A tryptophan on a beta strand marked the site we are going to look at, and from the outset a phenylalanine of our nanobody rested against it. The target was a STAS/SEC14 domain-containing protein from Fulvivirga, possibly just one domain of it.

The target sequence: MLNQYLAAKEYLHIDYDEGSQALFVTWLAPAKPEFFKTGMIEVTRSLRHFNTTKVIWDTRKLGILPLETQNWLANIWIYEAIKSGYMYAAFYTPKDFHAELASGKTMNTCINNCANARRAAFFDTLEQAKEWIQQF

The starting nanobody: QVQLVESGGGLVQAGGSLRLSCAASGYLVIIGAMGWYRQAPGKERELVAGIFGFAGNTYYADSVKGRFTISRDNAKNTVYLQMNSLKPEDTAVYYCAAAGIFGTGNLYWGQGTQVTVSS

Structure prediction before any mutation:
């Protein structure tokens, strides 16, 4: 499953999975804005280093970010991530709302029919997330 | 403090249309994961439609595909549900819901708005 940790920090693990050719990004705790931003920059660096477009996110412990941090994501990070190759996201989140969205069936259908769309889906098991993201 | 405020519900005849709005504060719609749930009396709350992420990918329950459209206005930080060709079985309280950024944490809920479709 995981090959090895690429970067180990107290709040964030980033691993590369050879099988799916995706980064696994696990948030271990809620992070203050500066730690969060540093970690997300490391994700963009890792995308470039492994030349991959795919991220599996485990953000179950992250929660709602402060609004200032949300704005940074929308206005800064997402553009840097896209430049680094970010295209596909699988979220590991076994919550009712996201589990229904992350059935993958409707999201996969939209992705297959929506040219030039960024693609994301939610899954309640890591195995399902890996199977889905392998197809790209 | 995430706040979600729904509006636009009401009484409408079968075949009619309504547009629901959900104004968000403390939560940035353009990168969020938001959706509409509905709950009819005596039934469980069910996800009707969702909109997610920077690309704005969407989800629809089979029972509403082709009739309902979810959309958002990022400048107004608002999500909409356009409901066309309404049927009596669409009668329910409709709730706006938001998940944590990157799809984590508990759902945050609005107060709900009643939609009643008469035959």
């Amino acid at each position: 499953m995981l090959n090895q940790y690429l970067a180990a920090k107290e709040y964030l693990h980033i691993d590369y999975d050879e099988g799916s050719q995706a980064l696994f990004v696990t948030w271990l705790a809620p992070a203050k804005p500066e730690f969060f931003k540093t970690g997300m920059i490391e994700v963009t660096r890792s995308l470039r280093h492994f030349n991959t477009t795919k991220v599996i996110w485990d953000t179950r412990k992250l929660g709602i970010l402060p609004l200032e941090t949300q704005n940074w994501l929308a206005n800064i990070w997402i553009y840097e991530a896209i430049k680094s190759g970010y295209m596909y996201a699988a979220f590991y989140t076994p919550k009712d709302f996201h589990a229904e969205l992350a059935s993958g069936k409707t999201m996969n259908t939209c992705i297959n029919n929506c040219a030039n769309a960024r693609r994301a889906a939610f899954f309640d098991t890591l195995e399902q997330a890996k199977e889905w993201i392998q197809q790209f | 403090q995430v706040q979600l405020v729904e509006s636009g519900g009401g009484l409408v005849q079968a075949g009619g249309s309504l547009r629901l709005s959900c104004a968000a504060s403390g939560y940035l719609v353009i990168i969020g994961a938001m959706g509409w749930y509905r709950q009819a009396p005596g039934k469980e709350r069910e996800l009707v439609a969702g909109i997610f992420g920077f690309a704005g990918n969407t989800y629809y329950a089979d029972s509403v595909k082709g009739r309902f459209t979810i959309s958002r206005d990022n400048a107004k930080n608002t999500v909409y549900l356009q409901m066309n060709s309404l049927k009596p079985e669409d009668t329910a309280v409709y709730y706006c819901a938001a998940a944590g950024i990157f799809g984590t944490g508990n759902l945050y809920w609005g107060q709900g708005t009643q939609v009643t479709v008469s035959s």

Everything here was computed rather than measured: the structures were predictions, and each change in binding reflected how a structure prediction model scored that variant's interface. Residues are numbered sequentially along each chain, without an antibody numbering scheme.

At the start, the binder's F102, in CDR3, lay against that tryptophan, W57, and the target's M40, T59, L73 and F91. CDR1 met the helical stretch around target Q70, CDR2 reached toward target A120 and F122, and the framework leaned on target F97. Each variant was built on the best design so far, which I'll call the working design, and compared with it.

## Position 35

We begin in CDR1 with G35→Y, which was predicted to improve binding. The glycine had only grazed target F97, whereas the tyrosine reached target L101. The binder's Y37 and L47 lost their contacts with F97, and its A99 lost target H98. Presumably a ring against a leucine was worth more than what was surrendered. The tyrosine joined the working design.

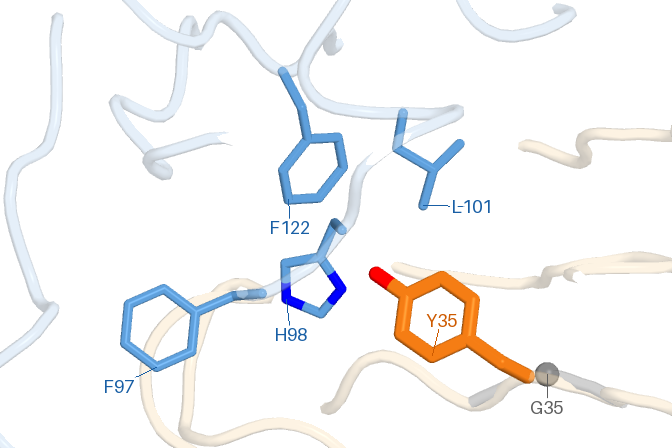
G35→Y with target F97, H98, L101 and F122; in the close-ups, old side chains are gray, new ones orange and target residues blue. In every panel, a dashed line is a polar contact in that particular model; a bond that most other predictions lack is treated as absent in the text.

## Position 99

A99→V, in CDR3, left predicted binding about the same. The alanine had brushed target I64, and the valine merely brushed target F97 and F122, while binder Y59 lost its contact with target L101. The extra carbons apparently found little to bury against, and alanine stayed.

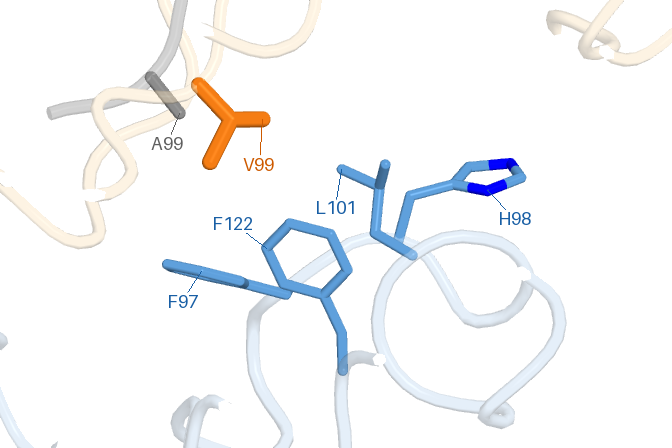
A99→V with target F97, H98, L101 and F122.

## Positions 100 and 106

With G100→D/N106→D, both in CDR3, the nanobody was far less likely to bind, by the model. The original residues had lain lightly against target I64 and F97, respectively. The variant could not be placed reliably, so there were no new contacts to read. Carboxylates beside greasy side chains may have been costly, as may the loss of glycine's flexibility, but we could not separate the two replacements. Both were dropped.

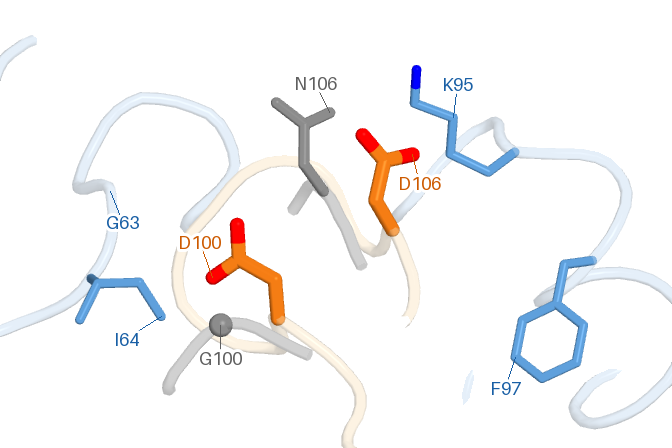
G100→D/N106→D with target G63, I64, K95 and F97.

## Position 28

L28→F, in CDR1, was expected to reduce affinity sharply. Leucine had nestled against target L67, Q70 and N71, with a backbone hydrogen bond to Q70. With phenylalanine, the model found no convincing arrangement. My inference is that this helical surface suited a branched side chain and could not accommodate a broad, rigid ring. Leucine remained.

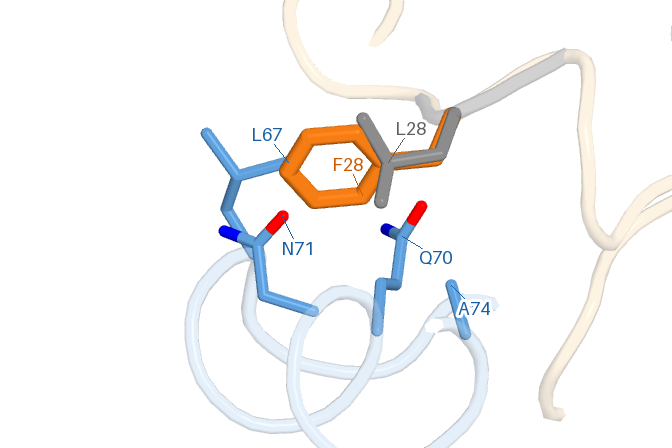
L28→F, laid onto the earlier design's pose, with target L67, Q70, N71 and A74.

## Positions 103 and 108

The CDR3 pair G103→K/Y108→W was far inferior by the score and was discarded. In the working design, the backbone of G103 had hydrogen-bonded to target H98, and Y108 had rested on target I64. The variant had no dependable pose. A long, charged lysine might have crowded a spot where the loop ran close to the target, though the larger tryptophan could also have contributed.

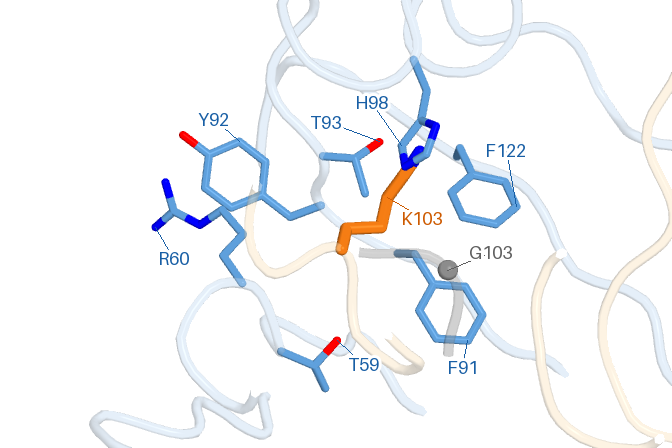
G103→K from the paired variant, laid onto the earlier design's pose, with target T59, R60, F91, Y92, T93, H98 and F122.

## Positions 55 and 57

Now to CDR2, where A55→F/N57→D was predicted to bind more tightly. Alanine had only skimmed target N116, A117 and R118; phenylalanine settled against target Y86, M87 and R119. The asparagine had hydrogen-bonded to the backbone of target R118, while the aspartate lay along R118, R119 and A120 and bonded to the backbone of the latter two.

The pose shifted, and binder V2 and Y59 lost contact with target I64 and L101, respectively. A ring on a partly hydrophobic patch and an acid beside arginines both made chemical sense, so neither could take sole credit. Both were carried forward.

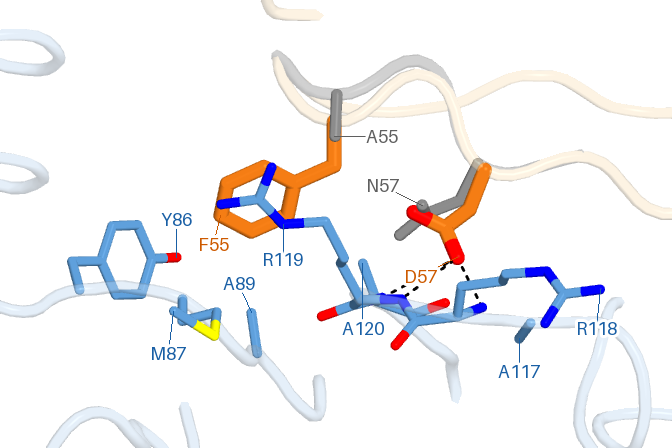
A55→F/N57→D, with the old binder laid onto the new pose, beside target Y86, M87, A89 and A117 through A120.

## Position 27

Y27→E, in CDR1, was predicted to impair binding severely. The tyrosine had lain against target I64, and with glutamate there the model could not settle on a complex. Trading an aromatic ring for a charge beside an isoleucine probably removed useful nonpolar contact, although an effect on the loop's shape was also possible. We kept tyrosine.

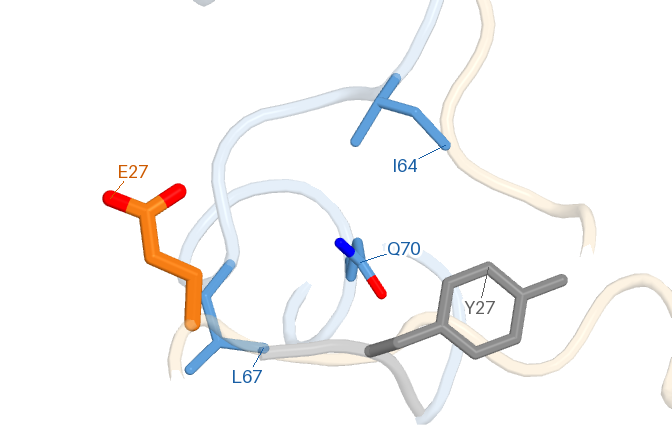
Y27→E, laid onto the earlier design's pose, with target I64, L67 and Q70.

## Position 52

F52→H, in CDR2, made no real difference to the score. Phenylalanine had contacted target C110, A120 and F122. In a shifted pose, histidine met target F91 and F122, and the framework's L47 picked up target L101. The smaller, more polar ring seemed to exchange one set of contacts for a comparable one. Phenylalanine stayed in the working design.

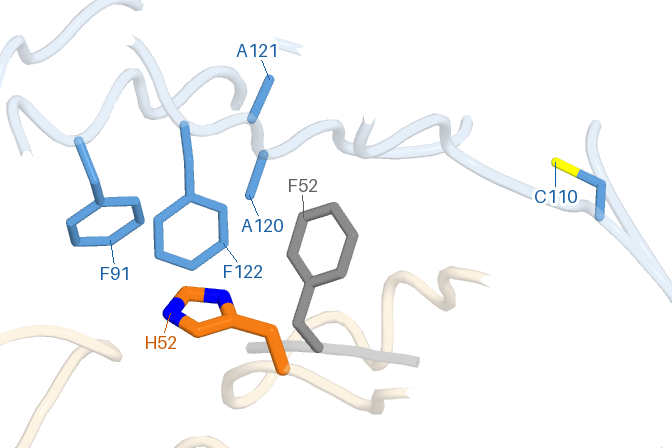
F52→H with target F91, C110, A120, A121 and F122.

## Position 54

Two residues along, F54→G was predicted to bind much more weakly. The phenylalanine had sat on I78, in a target helix, and without it no trustworthy pose emerged. Glycine both removed a hydrophobic side chain and loosened the backbone, and either could have unsettled CDR2. The ring was retained.

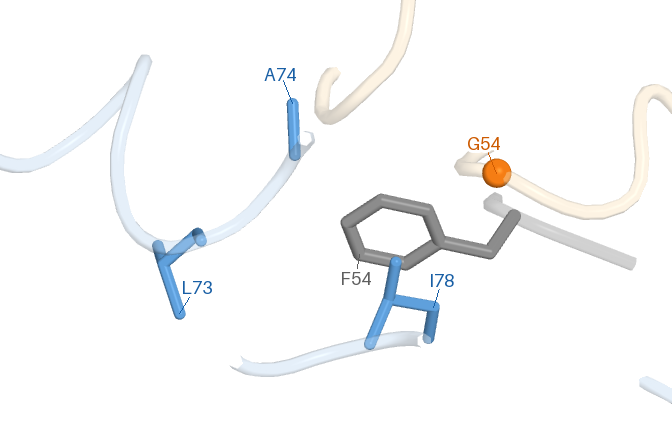
F54→G with target L73, A74 and I78.

## Positions 101 and 108

Back in CDR3, I101→L/Y108→F was about as likely to bind as the working design, by the model. Leucine preserved isoleucine's contact with target L65 and added a backbone hydrogen bond to target T59. Phenylalanine lay on target I64 just as tyrosine had. These conservative replacements kept the chemistry much as it was, and the added bond brought no evident net gain. Neither was adopted.

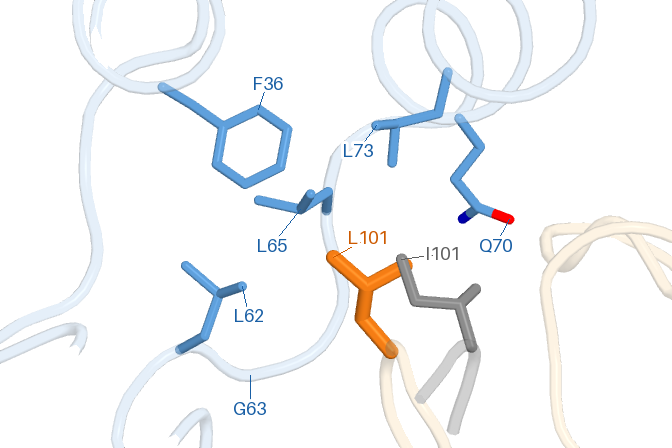
I101→L from the paired variant, with target F36, L62, G63, L65, Q70 and L73.

## Position 108

On its own, Y108→N was expected to leave affinity essentially unchanged. The tyrosine's contact with target I64 disappeared, and asparagine found no consistent partner, while binder A99 gained target F97. So a ring here looked dispensable, or at least easily compensated. Notice that a visible contact need not be an important one. With nothing gained, tyrosine stayed.

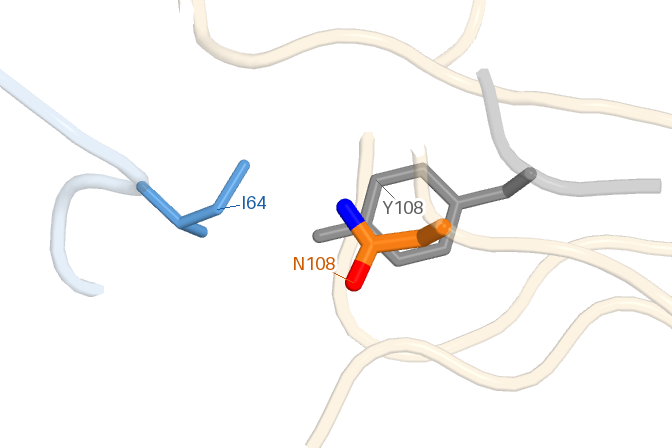
Y108→N with target I64.

## Positions 31 and 107

I31→V/L107→V, in CDR1 and CDR3 respectively, was superior by the score. At 31, valine kept target Q70 and L73 but gave up A74. At 107, leucine had lacked a stable partner, whereas valine touched target L101. The pose moved too, so the shorter side chains may have let the surfaces seat differently. We could not say which mattered more, and both entered the working design.

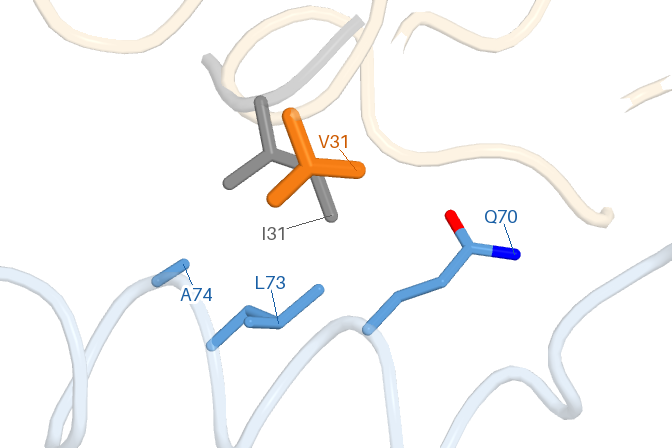
I31→V from the paired variant, with target Q70, L73 and A74.

## Positions 55 and 103

F55→L/G103→F, spanning CDR2 and CDR3, was expected to reduce affinity greatly. Leucine failed to hold the phenylalanine's patch of target Y86, M87 and R119. At 103, where glycine had grazed target L62 and G63, the new ring reached target L65 and L73. But the pose shifted, and binder D57 stopped resting on target A120.

New hydrophobic contact in CDR3 thus came with a weakened hold in CDR2. Both variants that enlarged G103 fared badly, suggesting limited room, though each carried a second replacement. This pair was set aside.

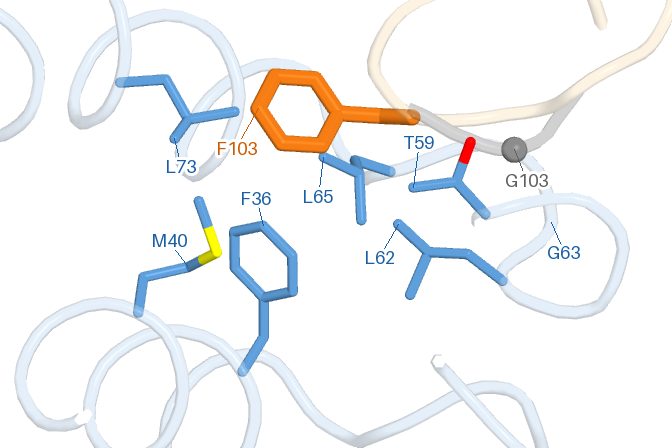
G103→F from the paired variant, with target F36, M40, T59, L62, G63, L65 and L73.

## Positions 27 and 31

In CDR1, Y27→L/V31→F was predicted to bind more weakly. Position 27 by now only skimmed target L67 and Q70, with either side chain. At 31, valine's contacts with target Q70 and L73 became phenylalanine's with L73 and A74. Binder F54 lost those same two residues, L73 and A74, and gained target I82, while binder G26 gained a backbone hydrogen bond to Q70.

The new ring may have displaced F54 from the helix, though losing the tyrosine could have mattered as well. The working design stood.

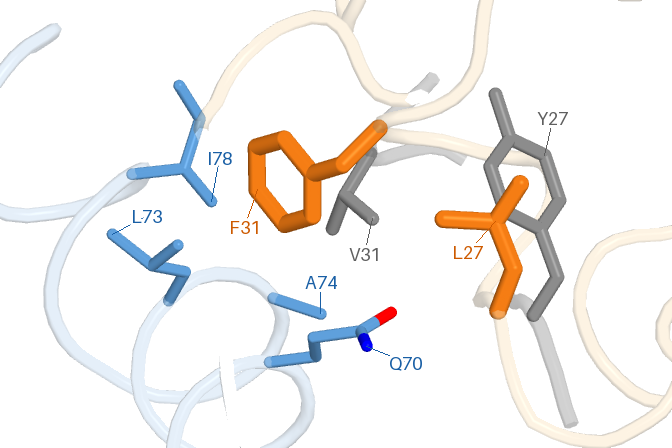
Y27→L/V31→F with target Q70, L73, A74 and I78.

## Position 104

T104→S, in CDR3, was expected to enhance affinity, and it was kept. Threonine had made only glancing contact with target G63 and I64, and serine made no lasting contact at all, so the local contacts did not explain the gain. The additions were in CDR2: binder F52 reached target A121, D57 formed a salt bridge with target R118, and the backbone of T58 hydrogen-bonded to that arginine. Removing a methyl group may have allowed a small adjustment across the interface.

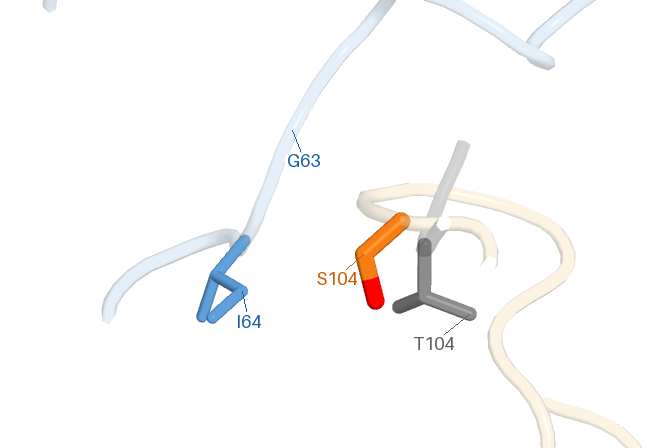
T104→S with target G63 and I64.

## The resulting design

That brings us to the best design overall, which carried I31→V/G35→Y/A55→F/N57→D/T104→S/L107→V. It was predicted to bind far more tightly than the starting nanobody, although the model was only moderately confident in its interface.

The final sequence: QVQLVESGGGLVQAGGSLRLSCAASGYLVIVGAMYWYRQAPGKERELVAGIFGFFGDTYYADSVKGRFTISRDNAKNTVYLQMNSLKPEDTAVYYCAAAGIFGSGNVYWGQGTQVTVSS

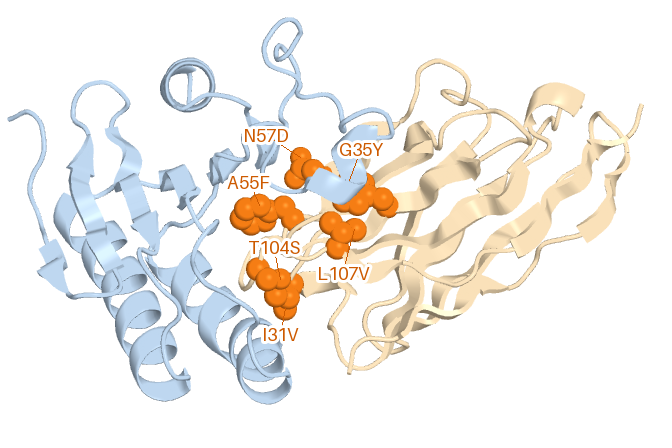
The whole final complex, with the target pale blue, the binder pale orange and side chains that differ from the start as orange spheres.

So what did this target want from a binder? The predictions favored hydrophobic side chains at several anchoring points. Binder L28 lay on target L67, Q70 and N71, F54 on L73, A74, W77 and I78, and Y35 on L101. Binder F102, never varied, sat among target M40, W57, T59, L62, L65 and L73. In CDR2, the favored combination was a ring at 55 against target Y86, M87 and R119, with an acid at 57 for R118 and the neighboring backbone.

The predictions also favored a compact residue at 31 and serine at 104, while tolerating some variation at 52, 99, 101 and 108. They argued against a ring at 28, an acid at 27 and glycine at 54. More tentatively, since these came in pairs, they disfavored bulk at 31 or 103 and acids at 100 and 106.